Nanobody substitutions against a Cyclophyllidea dynein light chain

Target, dynein light chain (possibly a single domain of the protein): MSLQKLKIDCEEGLLDTAIEAARKALSQSDSNRSRASYVRRVMDEKYGQAWCCVVGRDFGSELPYLPNHFAFFTVDNVSFLVCKSSENVIT

Starting nanobody: QVQLQESGGGLVQAGGSLRLSCAVSGITASSYNTYWYRQAPGKQRELVAIIFRDGGTLYADSAKGRFTISRDNTKNTVYLQMDNLKPEDTAVYYCNARRDGLSYWGQGTQVTVSS

A model of the two together, with the target as the first chain:
């Protein structure tokens, strides 16, 4: 498997968790929605809510995020955008 | 006490090969994900390769096809085989073992690739 980092604004430990989750998501499902859901759940459980994850091959994005809580990378030509937009979810 | 000790660095001509070793003591290497990082002067430290607990591997694009990470459980040692070395591979190489909230670092080994 091959990793490419596109834009990173986070600590190494957080990045490593995101990459490991992405690797597992790719092995578990062919659905990008299921992959995104898995990665988001891993990040929410380990680092607290509220995380976002977008998975795809060719997309544009413009997302506000908390400083030091953003990772955008590609594993085997599948892109993962992982970020935290707020400390808490308002529901 | 947990120790990670890198070795096998040195000076090599471009196109050459080196094998780095990360000797692990105090923990079982196969119970951790093990990472090779490198840091060139004036640059941020970058990930080179990962070997996961289950034996799966992941490589940075700059390393894919040239570098191979492996683990020998009988020697409790993780290796980085570096082939077709280029001057841009010049850096201090570090191994790092991580599991959940635990993280252990080696001291680093210098790799210098001359043209």
């Amino acid at each position: 498997m091959s990793l490419q980092k596109l834009k990173i604004d986070c600590e190494e430990g957080l990045l490593d968790t995101a990459i490991e989750a992405a690797r597992k998501a790719l092995s578990q499902s062919d659905s990008n929605r299921s992959r995104a859901s898995y990665v988001r759940r891993v990040m929410d459980e380990k680092y607290g809510q509220a995380w976002c994850c977008v998975v795809g091959r060719d997309f544009g994005s413009e997302l506000p995020y908390l400083p030091n809580h953003f990772a955008f990378f590609t594993v085997d030509n599948v892109s993962f955008l992982v970020c935290k937009s707020s400390e808490n979810v308002i529901t | 006490q947990v120790q990670l000790q890198e070795s096998g660095g040195g000076l090599v001509q471009a196109g050459g090969s080196l094998r780095l070793s990360c000797a692990v003591s105090g923990i079982t290497a196969s119970s951790y994900n093990t990472y090779w990082y490198r840091q060139a002067p004036g640059k941020q430290r970058e990930l080179v390769a990962i070997i996961f607990r289950d034996g799966g591997t992941l490589y940075a694009d700059s390393a894919k096809g040239r570098f191979t990470i492996s683990r020998d459980n009988t020697k409790n040692t993780v290796y980085l085989q570096m082939d077709n070395l280029k001057p841009e591979d010049t850096a201090v190489y570090y191994c790092n073992a991580r599991r959940d909230g635990l993280s252990y670092w080696g001291q680093g080994t210098q790799v210098t690739v001359s043209s």

The target site combines a charged helical surface (E12, D16, I19, E20, R23, K46) with strand residues M1 to K5 and V75, and loop residue D76. The nanobody's CDR1 and CDR3 face the helical acids, while CDR2 reaches from E20 and R23 to the N-terminal strand. Nanobody numbering is sequential, not by an antibody scheme.

All structures and binding outcomes here are computed, and none has been tested experimentally. Each candidate is built on and compared with the reference, the best design so far. Substitutions are always in the nanobody.

Candidate 1. G56V+L58H alters CDR2, where G56 grazes target R23 and L58 rests against target M1, S2 and L3. Predicted binding with this pair worsens. No reliable pose emerges, and the starting design remains the reference. Polar histidine may suit the largely nonpolar patch poorly, or valine may crowd the loop.

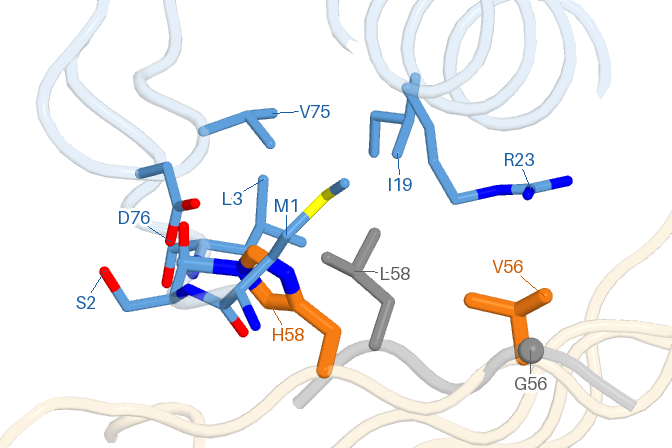
L58H and G56V near target M1, L3 and R23, with old side chains gray, new ones orange and target residues blue. Throughout, dashed lines are the polar contacts of just the one model drawn; the text goes by what most predictions agree on, which may be fewer bonds.

Candidate 2. Y35F removes the hydroxyl from a CDR1 ring that lies against target D16. Bottom line on Y35F: improved predicted binding, and a new reference. F35 still meets D16, so the hydroxyl appears dispensable. Elsewhere, framework K64 gains a salt bridge to target D76 and L58 leaves target S2, suggesting that a small shift in docking contributes.

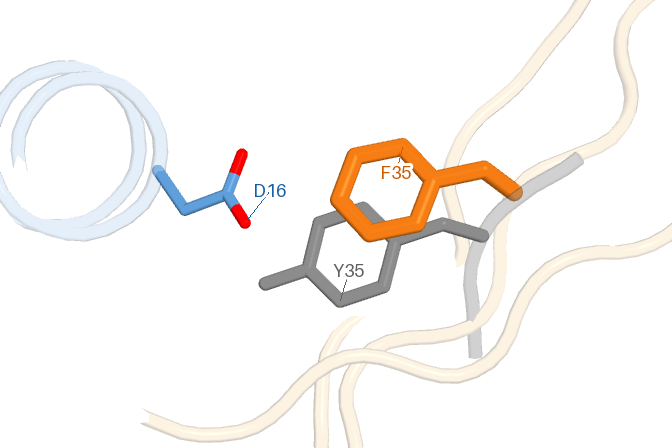
Y35F beside target D16.

Candidate 3. N33R+R53L replaces CDR1 N33, hydrogen-bonded to target E20, and CDR2 R53, which in the current reference forms a salt bridge with E20. There is reason to expect that this pair makes binding stronger, and it is carried forward. R33 lies against target D16 and takes over the E20 bridge, despite approaching positive target K46; L53 makes no lasting contact. The positive charge may be better placed at 33, though neither substitution is tried alone.

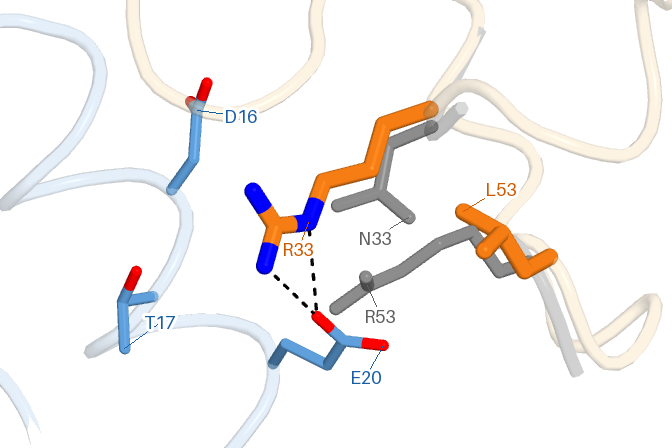
N33R and R53L with target D16, T17 and E20.

Candidate 4. T57I+Y59F changes CDR2 T57, which only brushes target M1 and R23, and Y59, whose backbone hydrogen-bonds to the backbone of target M1 and L3. Modelled binding worsens sharply. The complex has no dependable pose, and the reference stands. Phenylalanine could make the same backbone bonds, so the contacts do not explain the loss.

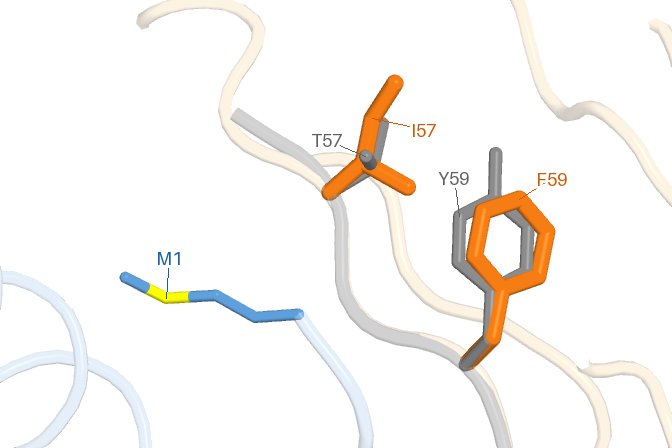
Y59F and T57I near target M1, laid onto the reference pose.

Candidate 5. F52H+D100N replaces CDR2 F52, packed against target E20 and R23, and CDR3 D100, ion-paired with target K46. Bottom line: much poorer predicted binding. The pair yields no credible docking and is dropped. Histidine offers a smaller, more polar ring and asparagine lacks the charge, so either could be responsible.

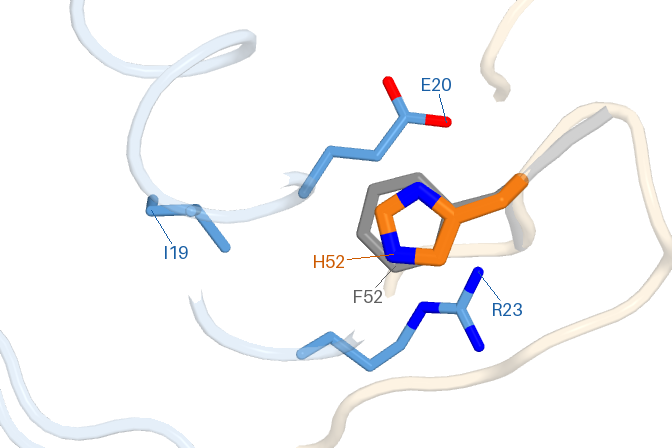
F52H near target I19, E20 and R23, laid onto the reference pose.

Candidate 6. D54V+D100A removes two acids: CDR2 D54, paired with target R23, and D100, paired with target K46. There is reason to expect much weaker binding. Docking becomes uncertain, and the reference is unchanged. Neither nonpolar replacement can form a salt bridge, a plausible cause that cannot be assigned to one position.

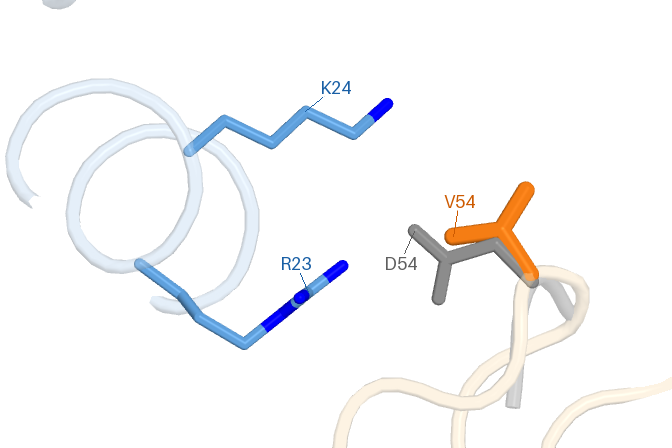
D54V near target R23 and K24, laid onto the reference pose.

Candidate 7. D54E+G56N lengthens the acid that pairs with target R23 and adds a side chain to the glycine just touching it. Predicted binding worsens greatly. With no trustworthy pose, the pair is set aside. The charge is preserved, so the loop may need aspartate's shorter reach, glycine's backbone freedom, or both.

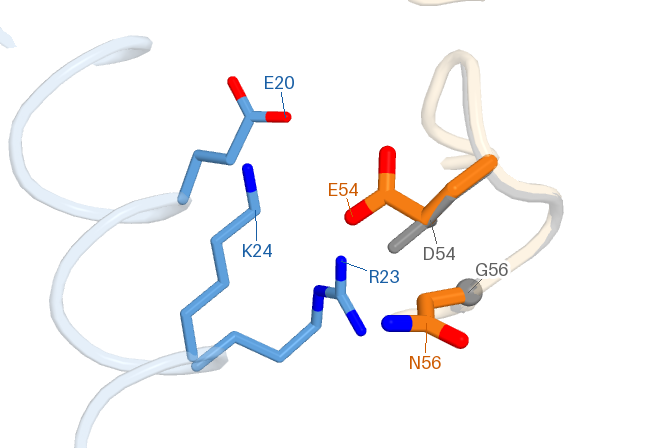
D54E and G56N near target E20, R23 and K24, laid onto the reference pose.

Candidate 8. D54W alone puts a large aromatic in place of the partner of target R23. Bottom line on D54W: far poorer computed binding. No convincing complex forms, and D54 stays. This loss belongs to position 54, and probably reflects the missing salt bridge, the added bulk, or both.

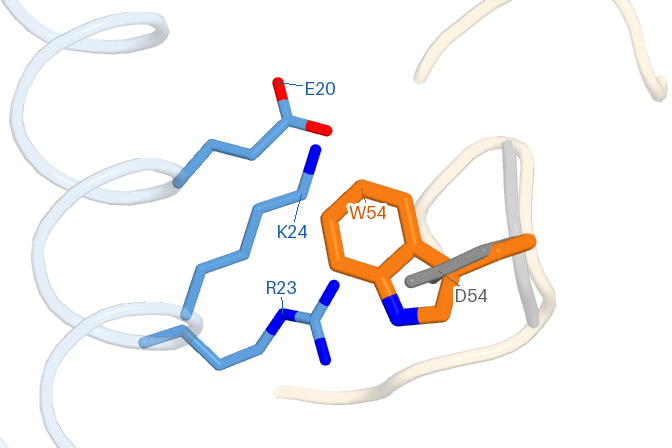
D54W near target E20, R23 and K24, laid onto the reference pose.

Candidate 9. F52V+R98T changes the ring lying on target E20 and R23, along with CDR3 R98, which packs against target E12 and forms salt bridges with E12 and D16. The pair is expected to make binding far weaker. Its placement is unresolved, and it is not kept. Both side chains shrink, presumably sacrificing packing and charge pairing together.

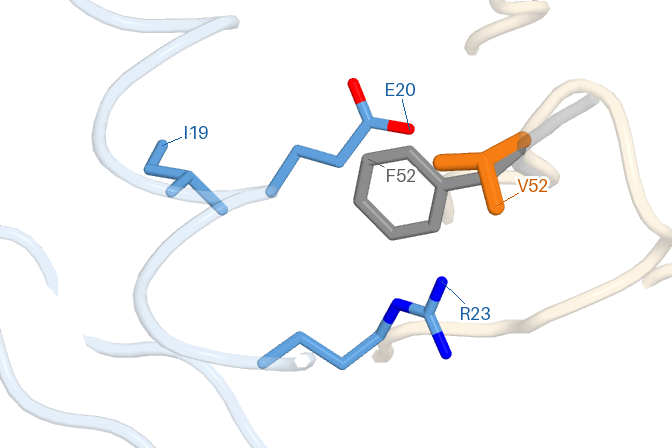
F52V near target I19, E20 and R23, laid onto the reference pose.

Candidate 10. G56Q+Y59L alters the glycine at the edge of target R23 and the tyrosine backbone-bonded to target M1 and L3. Modelled binding worsens markedly. No reliable pose is found, and the reference stays. Both substitutions could disturb the shape of CDR2 and its alignment with the target strand, but the contacts do not settle this.

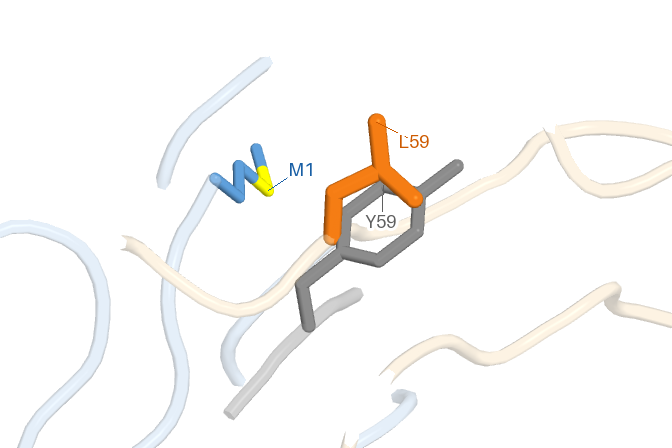
Y59L near target M1.

Candidate 11. F35D+L58M replaces F35, now only skimming target D16, and L58, now packed against target M1, L3 and R23. Bottom line: improved predicted binding, and this becomes the reference. M58 keeps those partners and also reaches target I19 and V75, while D35 has no persistent contact. R33 trades its E20 bridge and D16 packing for a salt bridge to D16, and moves clear of K46. Flexible methionine plausibly fills the nonpolar patch better, although D35 may contribute by repositioning R33.

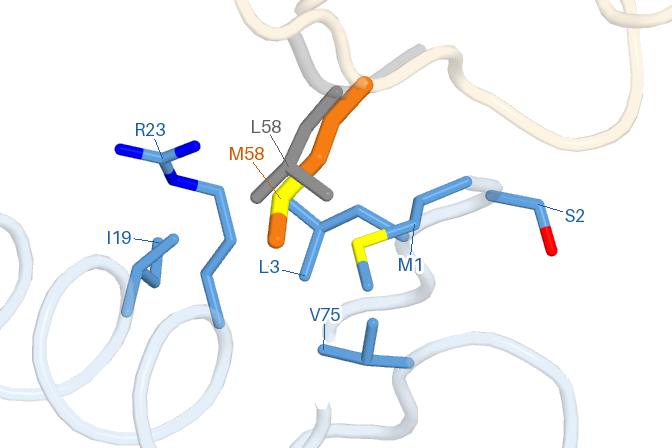
L58M among target M1, S2, L3, I19, R23 and V75.

Candidate 12. S31T+R33N changes CDR1 S31, which has no regular target contact, and returns R33, the partner of target D16, to asparagine. There is reason to expect much weaker binding. The pose is no longer well defined, and the pair is dropped. Losing the salt bridge is a likely cause, though T31 is not excluded. The starting design tolerated N33, so its effect may depend on the intervening substitutions.

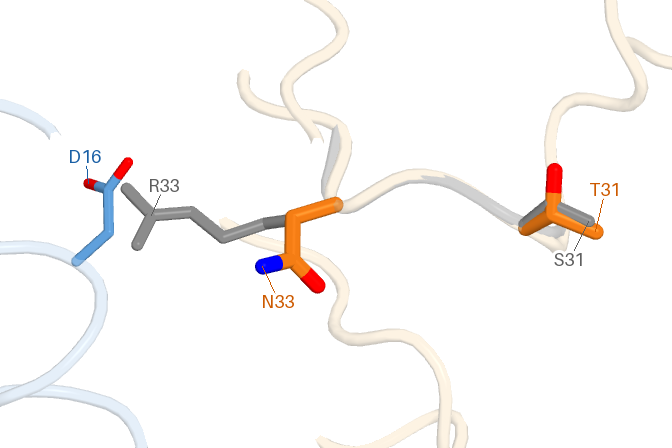
R33N and S31T near target D16, laid onto the reference pose.

Candidate 13. F52I alone swaps the ring against target E20 and R23 for a branched aliphatic side chain. Predicted binding with F52I worsens severely. No dependable docking results, and F52 is retained. Hydrophobicity is apparently not enough; a broad, flat ring may be needed to cover the long side chains of E20 and R23.

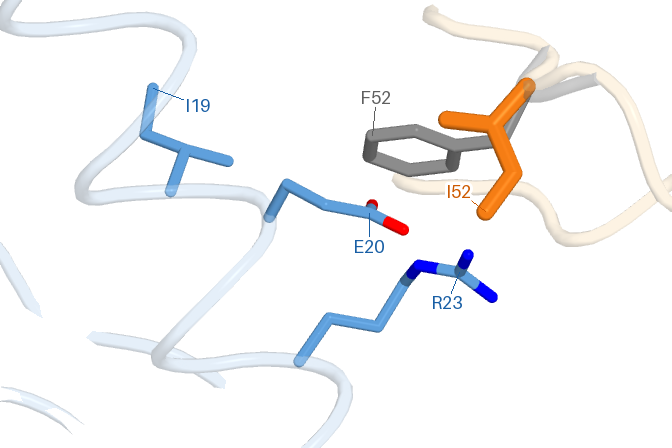
F52I near target I19, E20 and R23, laid onto the reference pose.

Candidate 14. R33Y+Y59R exchanges residue types between the partner of target D16 and the position backbone-bonded to target M1 and L3. Bottom line: far poorer predicted binding. The complex cannot be placed with confidence, and the reference stands. Net charge is unchanged, which suggests that location matters: Y33 cannot ion-pair with D16, and R59 may unsettle the strand contact.

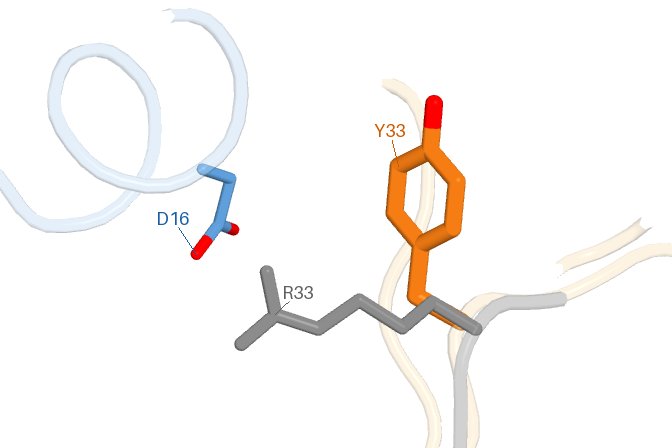
R33Y near target D16, laid onto the reference pose.

Candidate 15. R33G+F52Q removes the side chain paired with target D16 and puts an amide where the ring meets target E20 and R23. Binding is expected to be much weaker. No credible pose remains, and neither substitution is kept. Losing a salt bridge and aromatic packing together probably undermines the hold on the helix.

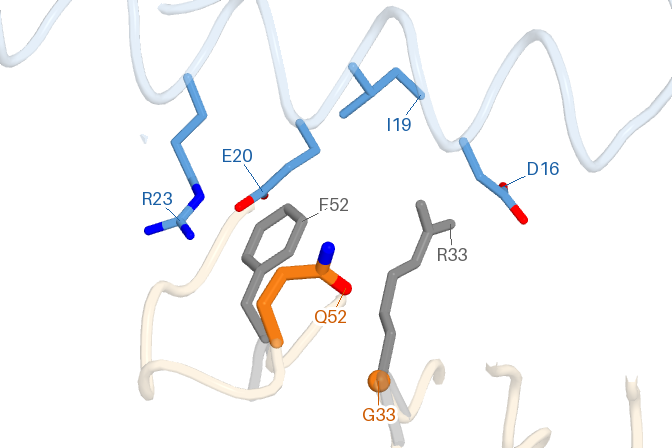
F52Q and R33G near target D16, I19, E20 and R23, laid onto the reference pose.

Candidate 16. D54Q+D100N turns the acids paired with target R23 and K46 into neutral amides. Computed binding worsens greatly. Docking is uncertain, and both aspartates stay. Amides can still hydrogen-bond, so polarity alone seems insufficient at one or both positions.

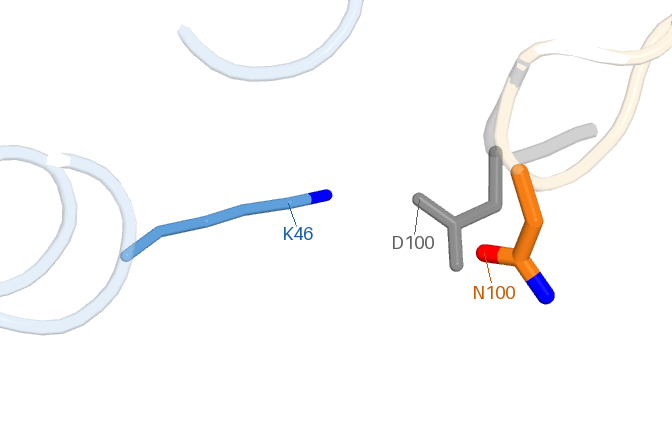
D100N near target K46, laid onto the reference pose.

Candidate 17. R98K keeps the positive charge that bridges target E12 and D16. Bottom line on R98K: poorer predicted binding, so R98 stays. K98 retains both salt bridges and packs against D16. R33 regains its D16 packing and E20 bridge, but nanobody D35 now sits near the like-charged D16. That repulsion may outweigh the gains, or arginine's broader guanidinium may span the acids better.

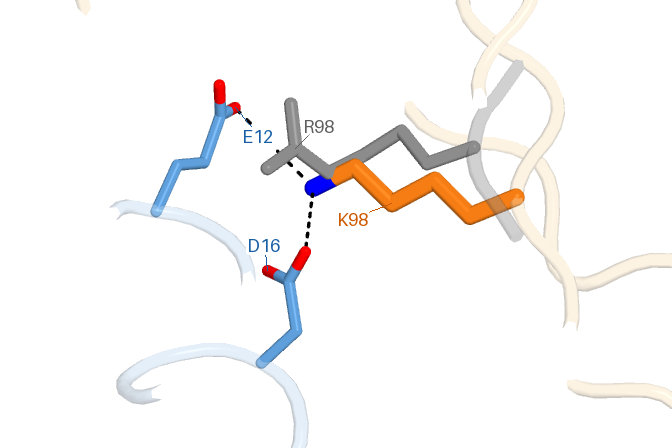
R98K with target E12 and D16.

Candidate 18. F52D places a short acid where the ring lies on target E20 and R23. There is reason to expect that F52D makes binding far weaker. It gives no trustworthy pose and is discarded. Any attraction to R23 apparently fails to offset the lost ring and possible repulsion from E20.

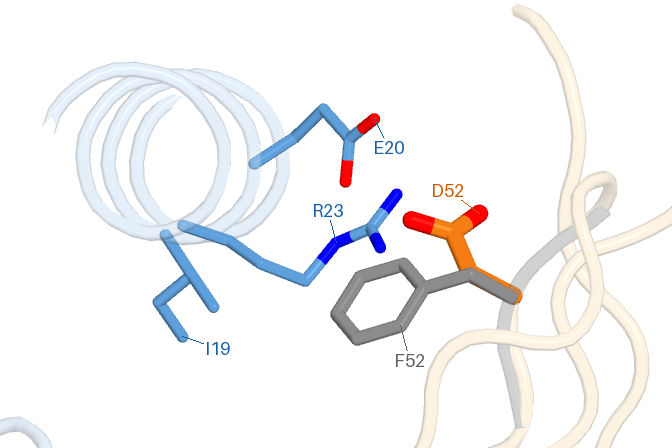
F52D near target I19, E20 and R23, laid onto the reference pose.

Candidate 19. Y59E+R98T changes the tyrosine backbone-bonded to target M1 and L3 and the arginine bridging target E12 and D16. Predicted binding worsens sharply. The docking is unresolved, and the reference stands. Threonine cannot replace those salt bridges, which may account for the loss; the share of E59 is unknown.

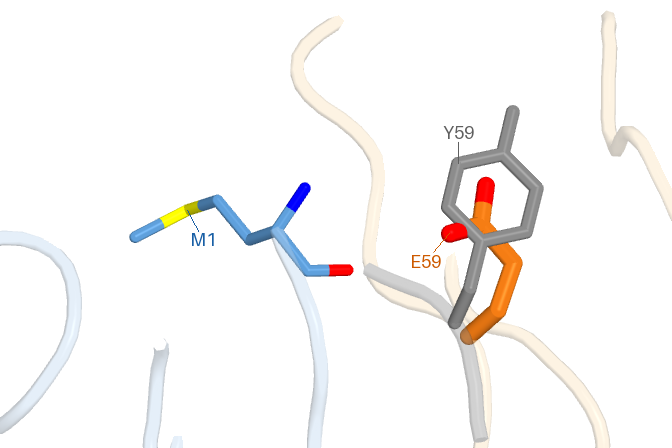
Y59E near target M1.

The best design overall is candidate 11, which differs from the start by N33R+Y35D+R53L+L58M. Its modelled interface is confident, and its predicted binding is far better than that of the starting nanobody.

Final nanobody: QVQLQESGGGLVQAGGSLRLSCAVSGITASSYRTDWYRQAPGKQRELVAIIFLDGGTMYADSAKGRFTISRDNTKNTVYLQMDNLKPEDTAVYYCNARRDGLSYWGQGTQVTVSS

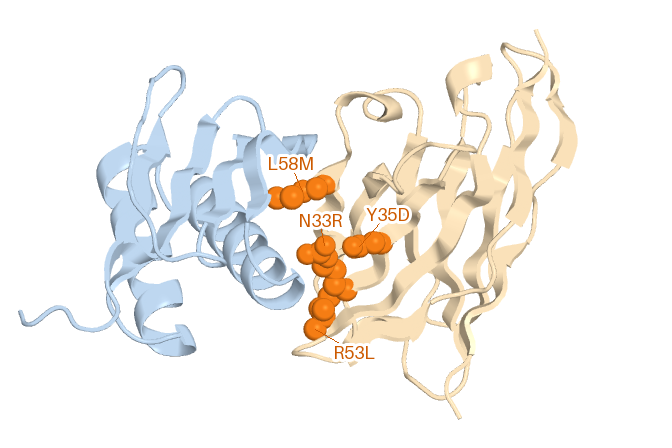
The final complex, with the target pale blue, the nanobody pale orange and side chains that differ from the start as orange spheres.

The predictions favor a binder that matches this target's helical charges position by position: arginines at 33 and 98 for target D16 and E12, and aspartates at 54 and 100 for target R23 and K46. Between them, they favor phenylalanine at 52, lying over target E20 and R23. On the strand side, they favor a flexible nonpolar methionine at 58 reaching target M1, L3, I19 and V75, Y59 pairing backbone to backbone with M1 and L3, and K64 meeting target D76. Positions 35 and 53 need no steady target contact.

The clearest things to avoid, each tried alone, are an aliphatic or acidic residue at 52, a bulky aromatic at 54, and lysine at 98. Replacing G56, Y59 or D100, or giving up R33, is also disfavored in the predictions, but only in paired substitutions, so their individual importance is less certain.